The target is a nuclear transport factor 2 family protein from Micrococcales.

Target sequence: MLDSDLIARVAALEAKEEVRATIAHYNTIADEMKALDHLMDMFTDDAVVYSSSGKLAGRVAIEKFFRRAFDGGTEFNQHYVTNQVVDILPNGFARHRAYFVALQGSQGESKIILGQYDDRLVRTNQGWKFSSKVHAILGVTTPEAGWAHGFAETSPE

Starting nanobody, numbered sequentially rather than by an antibody scheme: QVQLVETGGGLVQTGGSLRLSCKASGRTSRIAWMGWFRQAPGKERDFVAKILWRFGNTTYADSVKGRFTISRDNASNMVYLLMNNLKPEDTAVYYCAAMRPFFDDDDLDDDRIYWGQGTQVTVSS

Here is the predicted structure of the unmutated complex.
Amino acid sequence: MLDSDLIARVAALEAKEEVRATIAHYNTIADEMKALDHLMDMFTDDAVVYSSSGKLAGRVAIEKFFRRAFDGGTEFNQHYVTNQVVDILPNGFARHRAYFVALQGSQGESKIILGQYDDRLVRTNQGWKFSSKVHAILGVTTPEAGWAHGFAETSPE
Amino acid sequence: QVQLVETGGGLVQTGGSLRLSCKASGRTSRIAWMGWFRQAPGKERDFVAKILWRFGNTTYADSVKGRFTISRDNASNMVYLLMNNLKPEDTAVYYCAAMRPFFDDDDLDDDRIYWGQGTQVTVSS
């Protein structure tokens, strides 16, 4: 009784840590902008990605999106994920919600990207894979412009 | 739950201009972006323009760059599409869209993008 309860509790904690590690691995691969085939292995065949470009359904659409991003001329790319909440769901599913900040640079220009994740993952024999990924970019700014603009009573003049 | 209502469509001659408006209502405090898509009869819905809500960053489809301008009014939750130098190939139903990324009730909903009912734009030769 007590040993089986402890085993179940440890398994649940391990599952949450595995999901967080999957997100970290995803961002490491995506930030390197080289191993597209490894990035695509992190998605199920029928996965969906929601981005600022709309809904990307299935591996062909998702691969095209990442290939365009990898070939887009970014020289420095790092995503930092914070405020992570992982929910382990029935039948081998999980939900991951987080904020992210991405730092990007090219040609001496620096960008700060503010965004959010709200992801669905499924457990497979190869680990956790995304079945749905919300990549919501809320805004892009620069260190010079900062982030204190554009949210209070702004009106196009 | 975000409701989008478009206005400003109509009939216009080639080379003319129109301004579309979209009002967002409901749970608008966490919109990530708003934008415009269009659909000609028998064709898929195509991206036209979007604006990121936090800082007003804009993106345009290549076919409309330099002719169309997206803008917003955060206070009124309005998005506008100014369409100049219109061509017959711009004829379509134009849909306002919004993405709300992060909320409690939407984890059961497969689509995270809200759509308006659409407004017809017809560009005559």

All structures and binding effects here are predicted by computation, and none has been measured.

## Round 1: CDR2 positions 50 and 54

What does Lys50Tyr + Arg54Tyr do to the starting nanobody?

Prediction: The variant outperforms it in silico and becomes the reference, the best design so far, on which further mutations are made. Binder Tyr50 keeps lysine's packing against target Ser52 and adds a hydrogen bond to it. Binder Tyr54 retains arginine's backbone hydrogen bond with target Leu138 and its packing on Leu138 and Phe151, and also reaches Leu114. A ring plausibly suits this hydrophobic patch better than a charge, though either mutation could account for the gain.

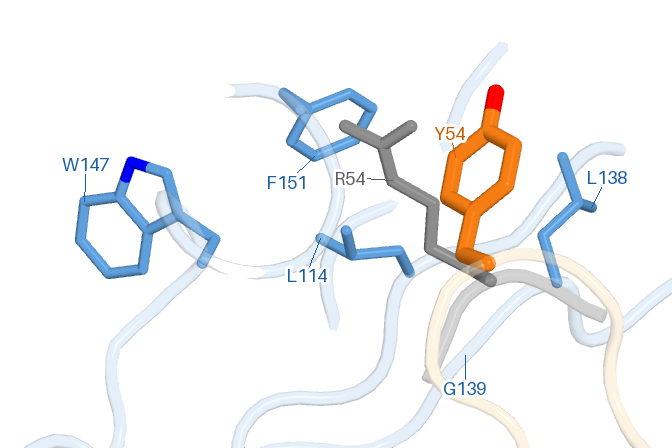
Arg54Tyr near target Leu114, Leu138 and Phe151, with the old side chain gray, the new one orange and target residues blue. Only one of the repeated predictions is pictured each time, with dashes for its possible hydrogen bonds; the text follows the consensus of the predictions, so the two can differ.

## Round 2: CDR2 positions 52 and 54

How does Leu52Gly + Tyr54Arg fare?

Prediction: Computed binding goes down sharply, and the reference stays. The variant cannot be placed reliably on the target, so its contacts are unknown. Glycine has no side chain to replace the binder leucine's packing on target Ile137, Leu138 and Gly139, and arginine removes the ring beside Leu114 and Phe151. Both losses may contribute.

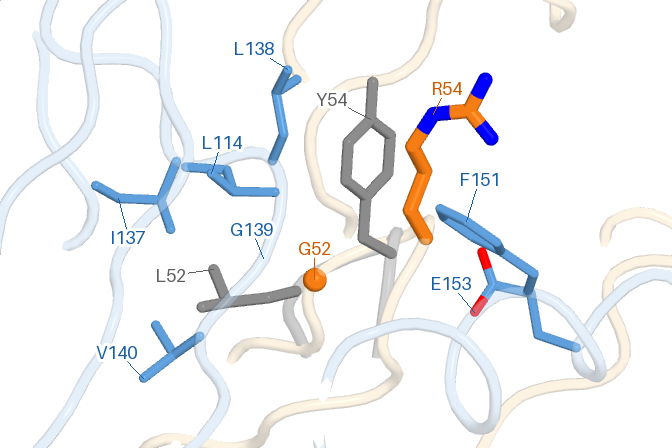
Leu52Gly and Tyr54Arg beside target Leu114, Ile137, Leu138 and Phe151.

## Round 3: Positions 50, 103 and 108

What follows from Tyr50Asn + Phe103Arg + Leu108Asp?

Prediction: Predicted affinity is higher, and this variant becomes the reference. In CDR2, binder Asn50 hydrogen-bonds to the backbone of target Ser52, replacing tyrosine's packing and side-chain bond. In CDR3, Arg103 keeps phenylalanine's backbone hydrogen bonds to target Arg95 and Asp118 but brings a like charge near Arg120. Binder Asp108 gives up leucine's packing on that arginine, and binder Asp105 loses a salt bridge with target Arg95. These contacts do not readily explain the gain.

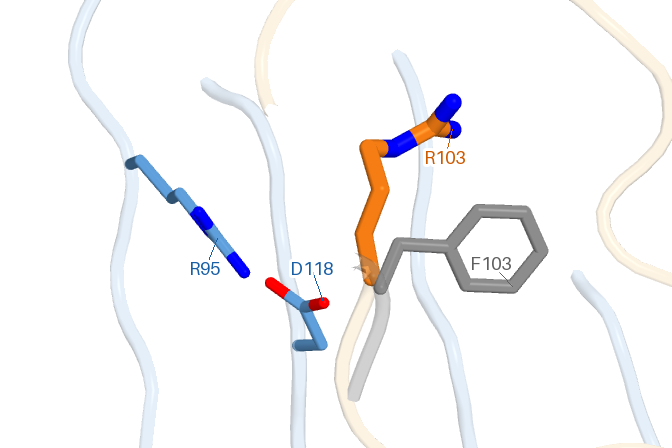
Phe103Arg beside target Arg95 and Asp118.

## Round 4: Positions 57, 101 and 102

How does the binder respond to Asn57Met + Pro101Asn + Phe102Met?

Prediction: It underperforms badly in silico, so the mutations are dropped. Binder Met57 still touches target Val140 but cannot make asparagine's hydrogen bond to its backbone. Binder Met102 stays against target Arg97, Tyr99 and Gln116 while trading Asp118 for Ala98. Although binder Asn101 adds a hydrogen bond to target Gln116, losing proline may loosen CDR3.

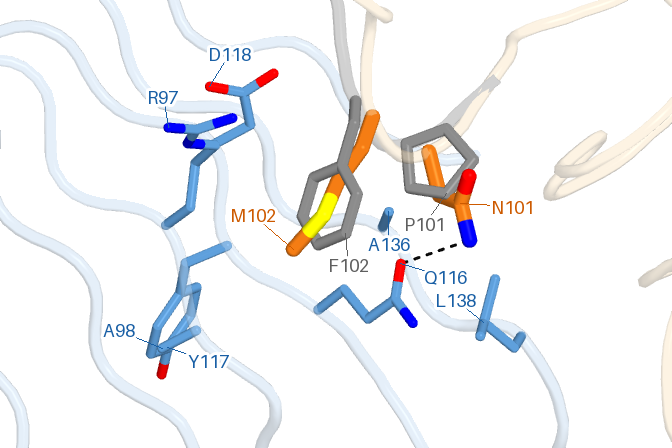
Pro101Asn and Phe102Met near target Arg97, Gln116 and Asp118.

## Round 5: Positions 33, 55 and 102

What is the effect of Trp33Phe + Phe55Leu + Phe102Leu?

Prediction: Computed binding goes down, leaving the reference in place. In CDR2, binder Phe55 sits among target Leu114, Gly139, Val140, Thr141, Trp147, His149 and Gly150, whereas leucine reaches only Gly139 and Thr141. Binder Leu102 contacts target Asp118 but leaves Arg97, Tyr99 and Gln116. CDR1's Phe33 adds target Ser51 to its Ser52 contact, so the two leucines are the likelier cause.

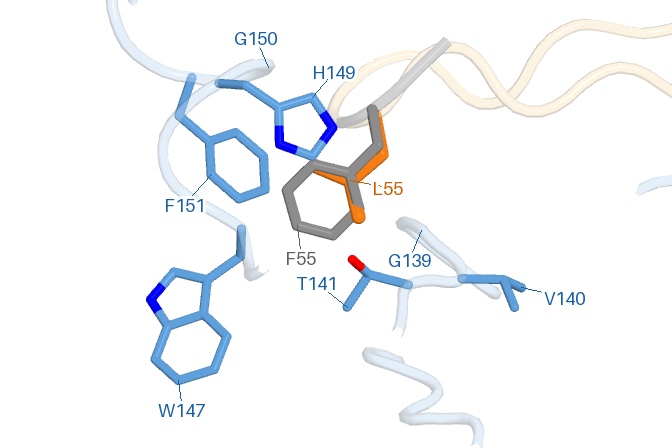
Phe55Leu near target Gly139, Thr141, Trp147 and His149.

## Round 6: CDR2 positions 50 and 55

Where does Asn50Arg + Phe55Leu leave the design?

Prediction: Predicted affinity is lower, and neither mutation is kept. Binder Arg50 preserves the hydrogen bond to the target Ser52 backbone. Binder Leu55 touches target Gly139, Thr141 and Trp147 but misses Leu114, Val140, His149 and Gly150, suggesting that it fills this pocket less well than a flat ring.

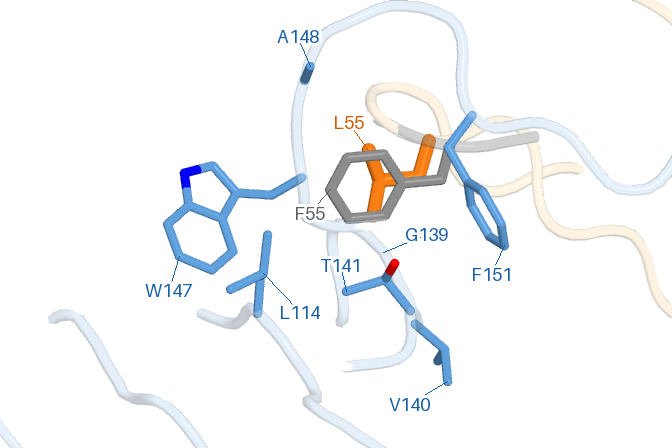
Phe55Leu beside target Leu114, Val140, Thr141 and Trp147.

## Round 7: Positions 30 and 52

What happens with Arg30Met + Leu52Ile?

Prediction: The pair underperforms in silico and is set aside. Binder position 30, in CDR1, only grazes the target with either residue. Binder Ile52 keeps target Ile137 and Leu138 but loses Gly139, and binder Tyr54 loses its backbone hydrogen bond with target Leu138. Isoleucine branches close to the backbone, which may disturb how CDR2 lies along this strand.

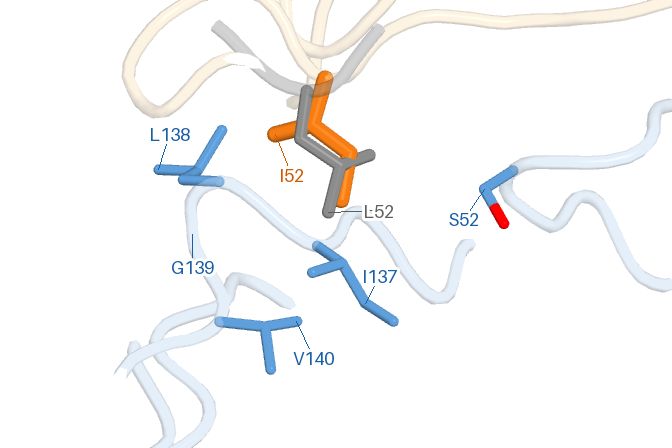
Leu52Ile against target Ile137, Leu138 and Gly139.

## Round 8: Positions 33 and 110

How does Trp33Met + Asp110His compare with the reference?

Prediction: Computed binding goes down, so the reference holds. Binder Met33 rests on target Ser52 as tryptophan does, and CDR3 position 110 remains at the fringe of target Tyr50. Binder Met99 loses target Val134, but the contacts otherwise offer little explanation.

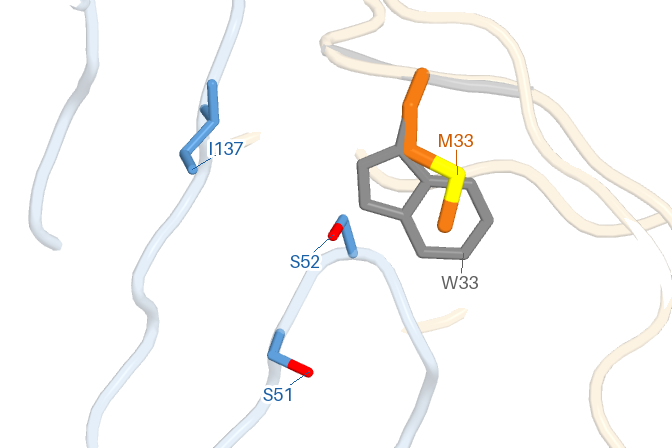
Trp33Met near target Ser51 and Ser52.

## Round 9: Positions 30, 55 and 99

What comes of Arg30Thr + Phe55Leu + Met99Tyr?

Prediction: This combination has lower predicted affinity and is not carried forward. Binder Leu55 again covers less of its pocket, missing target Leu114, Val140 and Gly150. In CDR3, Tyr99 exchanges methionine's contacts with target Val134 and Ala136 for Tyr50 and His135, hydrogen-bonding to the latter's backbone. Binder Thr30 has no lasting contact, and framework Phe37 leaves target Ser53 and Gly54. Lost packing may outweigh the new bond.

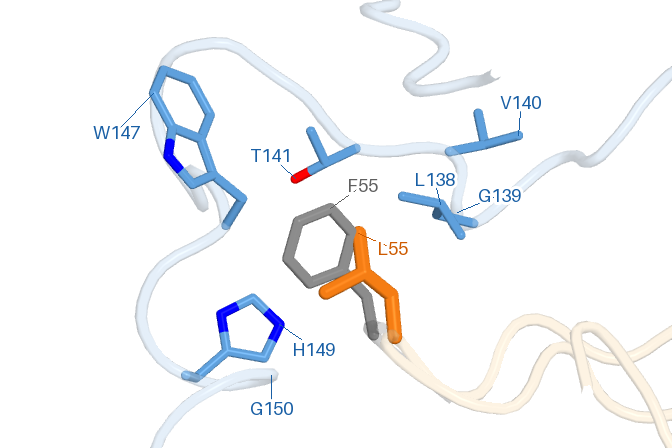
Phe55Leu near target Val140, Trp147, His149 and Gly150.

## Round 10: CDR3 positions 102 and 112

What does Phe102Glu + Arg112Tyr change?

Prediction: Predicted affinity is lower, and the reference is retained. Binder Glu102 forms a salt bridge with target Arg97 but gives up the ring's contacts with Tyr99, Gln116 and Asp118. Binder Tyr112 still lies against target Tyr50 and Val134, with a hydrogen bond to Asp118 replacing arginine's salt bridge. The new charge pair apparently does not repay these losses.

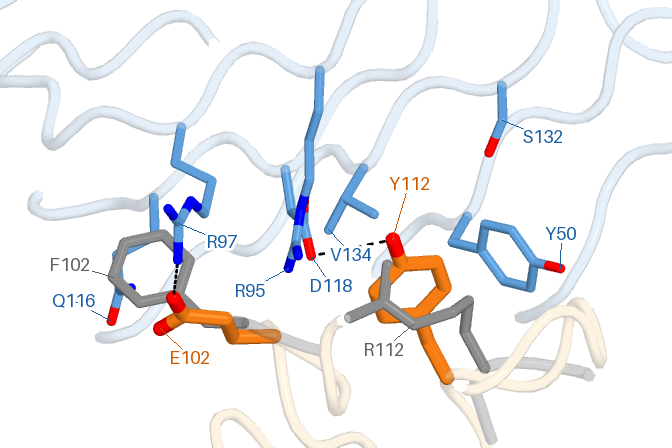
Phe102Glu and Arg112Tyr among target Tyr50, Arg97, Asp118 and Val134.

## Round 11: CDR2 positions 54 and 55

How does Tyr54Asn + Phe55Ser perform?

Prediction: It underperforms by a wide margin in silico and is discarded. Binder Asn54 retains only target Phe151, losing both packing and backbone bonding with Leu138. Binder Ser55 hydrogen-bonds to the target Val140 backbone but no longer reaches Leu114, Thr141, Trp147 or His149. Binder Leu52 also loses target Leu138 and Gly139. Small polar side chains probably leave too much hydrophobic surface uncovered.

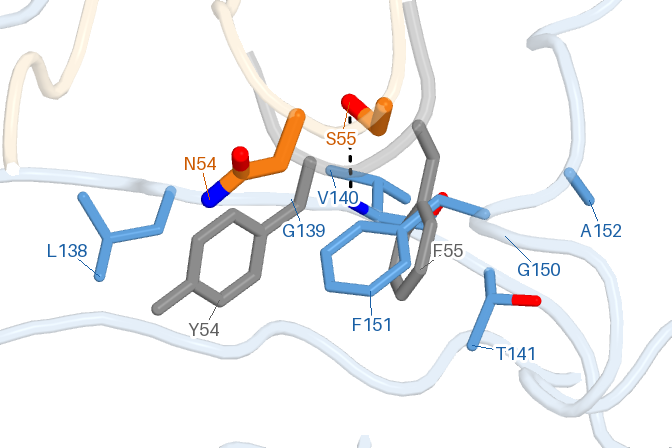
Tyr54Asn and Phe55Ser near target Leu138, Val140 and Phe151.

## Round 12: Positions 52 and 110

What is the result of Leu52Arg + Asp110His?

Prediction: Computed binding goes down, and the reference is unchanged. Binder Arg52 keeps leucine's packing and adds hydrogen bonds to target Ser52 and the Ile137 backbone, while binder His110 only brushes target Tyr50. The contacts do not explain the decline. Burying a charge could be costly, but Asp110His also appears in round 8 and may share responsibility.

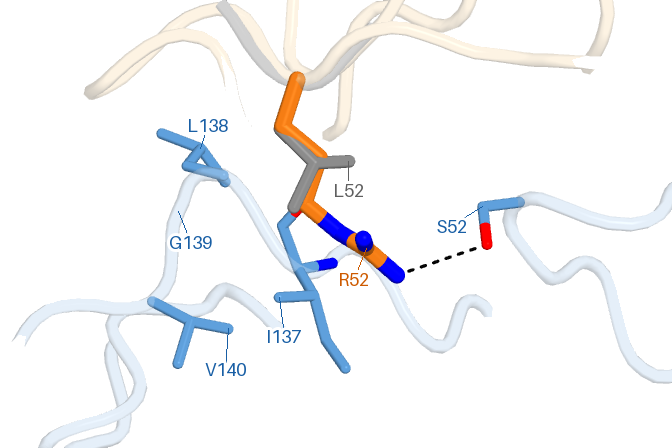
Leu52Arg beside target Ser52, Ile137, Leu138 and Gly139.

## Round 13: Positions 30, 52 and 106

How does the design take Arg30Gly + Leu52Asn + Asp106Phe?

Prediction: Predicted affinity is about the same, so the reference stays. Binder Asn52, similar in shape to leucine, keeps target Ile137, Leu138 and Gly139, hinting that fit matters more than hydrophobicity here. CDR3's Phe106 replaces a salt bridge to target Arg95 with packing on Arg95 and Arg120, and binder Gly30 gives up only a marginal contact. The effects could be small or could cancel.

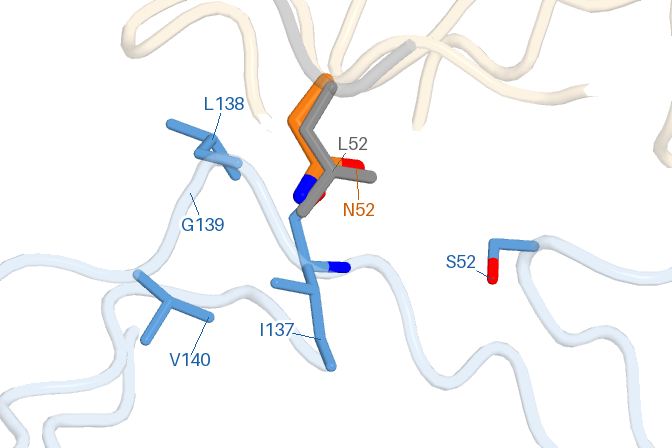
Leu52Asn against target Ile137, Leu138 and Gly139.

## Round 14: Positions 50, 55 and 102

What happens under Asn50Lys + Phe55Val + Phe102His?

Prediction: Predicted affinity is much lower, and the mutations are dropped. Binder Lys50 loses the hydrogen bond to target Ser52, and binder Val55 touches only target Gly139. Binder His102 keeps target Arg97 and hydrogen-bonds to Asp118 but leaves Tyr99 and Gln116. Weakening CDR2 and CDR3 together may explain the size of the fall.

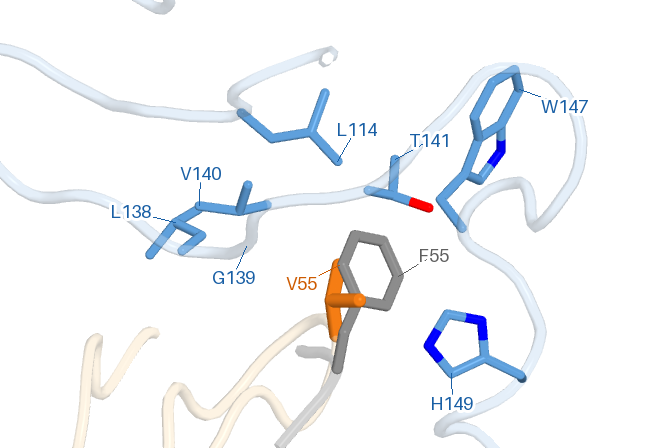
Phe55Val near target Leu114, Gly139, Trp147 and His149.

## Round 15: CDR2 positions 50 and 54

What does Asn50Lys + Tyr54Arg, which restores two starting residues, do?

Prediction: Computed binding goes down steeply, and the reference stands. Binder Lys50 remains hydrogen-bonded to target Ser52. Binder Arg54, however, loses target Phe151 and the backbone bond with Leu138, which it now hardly reaches. This points toward the missing ring, without clearing the lysine.

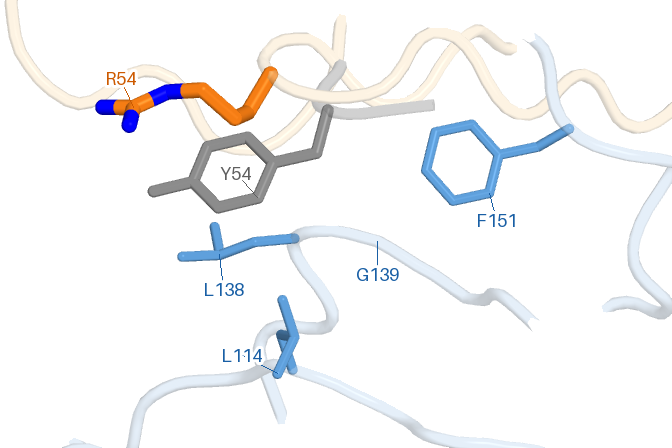
Tyr54Arg near target Leu114, Leu138 and Phe151.

## Round 16: Positions 53, 54 and 110

How does Trp53Val + Tyr54Phe + Asp110Leu compare?

Prediction: It roughly matches the reference in silico and does not replace it. Binder Phe54 keeps the packing and backbone bond with target Leu138, exchanging Phe151 for Leu114. Binder positions 53 and 110 make only glancing contact before and after. Tyrosine's ring thus seems more important than its hydroxyl.

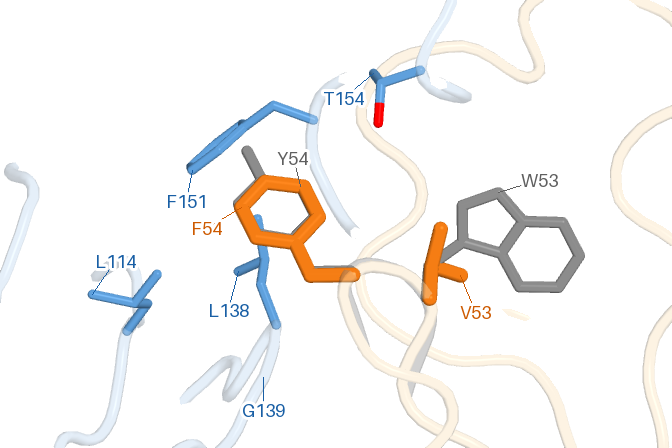
Trp53Val and Tyr54Phe beside target Leu114, Leu138 and Phe151.

## Round 17: Positions 32, 102 and 111

What follows from Ala32Leu + Phe102Leu + Asp111Tyr?

Prediction: The variant underperforms heavily in silico and is not kept. No dependable binding arrangement emerges, so explanations are tentative. Leucine may crowd the spot where CDR1's Ala32 meets target Leu138, and binder Leu102 lacks the ring that spans target Arg97, Tyr99, Gln116 and Asp118. Binder Tyr111 adds bulk where aspartate only skims target Tyr50 and Lys55.

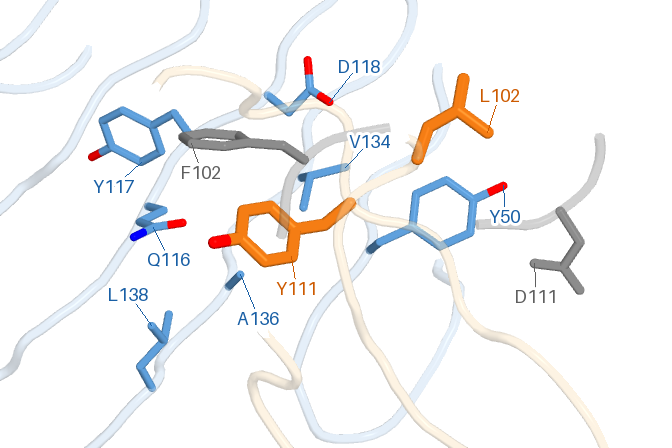
Phe102Leu and Asp111Tyr, laid onto the reference's pose, near target Tyr50, Gln116 and Asp118.

## Round 18: CDR3 positions 103 and 113

What is the effect of Arg103Lys + Ile113Ala?

Prediction: Computed binding goes down a long way, and the reference remains. Binder Lys103 keeps the positive charge but loses the backbone hydrogen bonds to target Arg95 and Asp118. Binder Ala113 loses isoleucine's packing on target Tyr50 and Gly54, probably because it is too short. Either loss could unsettle CDR3.

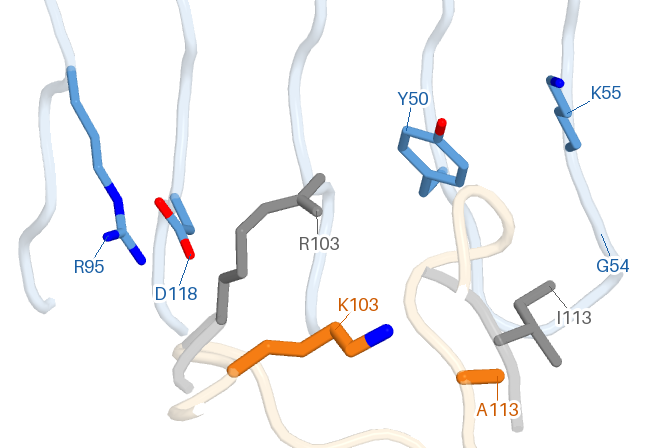
Arg103Lys and Ile113Ala near target Tyr50, Gly54, Arg95 and Asp118.

## The resulting design

The best design is the round 3 variant, which differs from the start by Lys50Asn + Arg54Tyr + Phe103Arg + Leu108Asp. Its predicted affinity is much higher than the starting nanobody's, and its interface is modelled with confidence.

Sequence: QVQLVETGGGLVQTGGSLRLSCKASGRTSRIAWMGWFRQAPGKERDFVANILWYFGNTTYADSVKGRFTISRDNASNMVYLLMNNLKPEDTAVYYCAAMRPFRDDDDDDDDRIYWGQGTQVTVSS

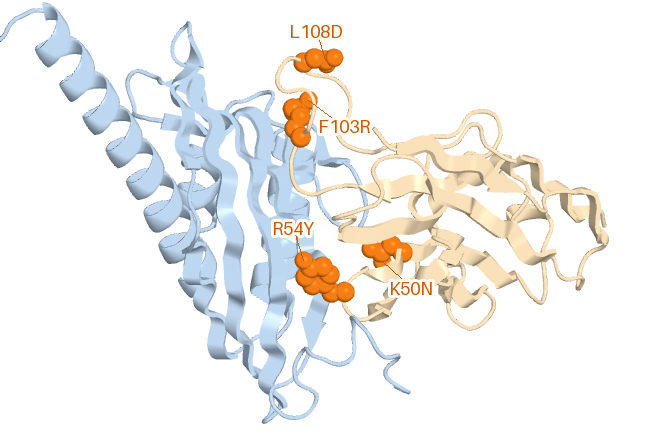
The whole complex, with the target pale blue, the binder pale orange and side chains that differ from the start as orange spheres.

## What this target wants

Because mutations always come in groups, preferences at single positions are inferences. In CDR2, the predictions favor two aromatic residues: tyrosine or phenylalanine at 54, over target Leu138, and phenylalanine at 55, in the pocket lined by target Leu114, Val140, Thr141, Trp147 and His149. They also favor leucine or similarly shaped asparagine at binder position 52, with Asn50 and Asn57 hydrogen-bonding to the backbones of target Ser52 and Val140, respectively.

In CDR3, the predictions favor Phe102 across target Arg97, Tyr99, Gln116 and Asp118, and Arg103 with its backbone bonded to target Arg95 and Asp118. Binder Arg112 supplies a salt bridge to that aspartate, while binder Met99 and Ile113 provide hydrophobic packing near target Val134 and Tyr50.

The computed results argue against smaller side chains at binder positions 55 and 102, arginine or asparagine at 54, and glycine, isoleucine or arginine at 52. On this target, variants that gain a hydrogen bond or salt bridge while giving up aromatic packing at 55 or 102 consistently have lower predicted affinity.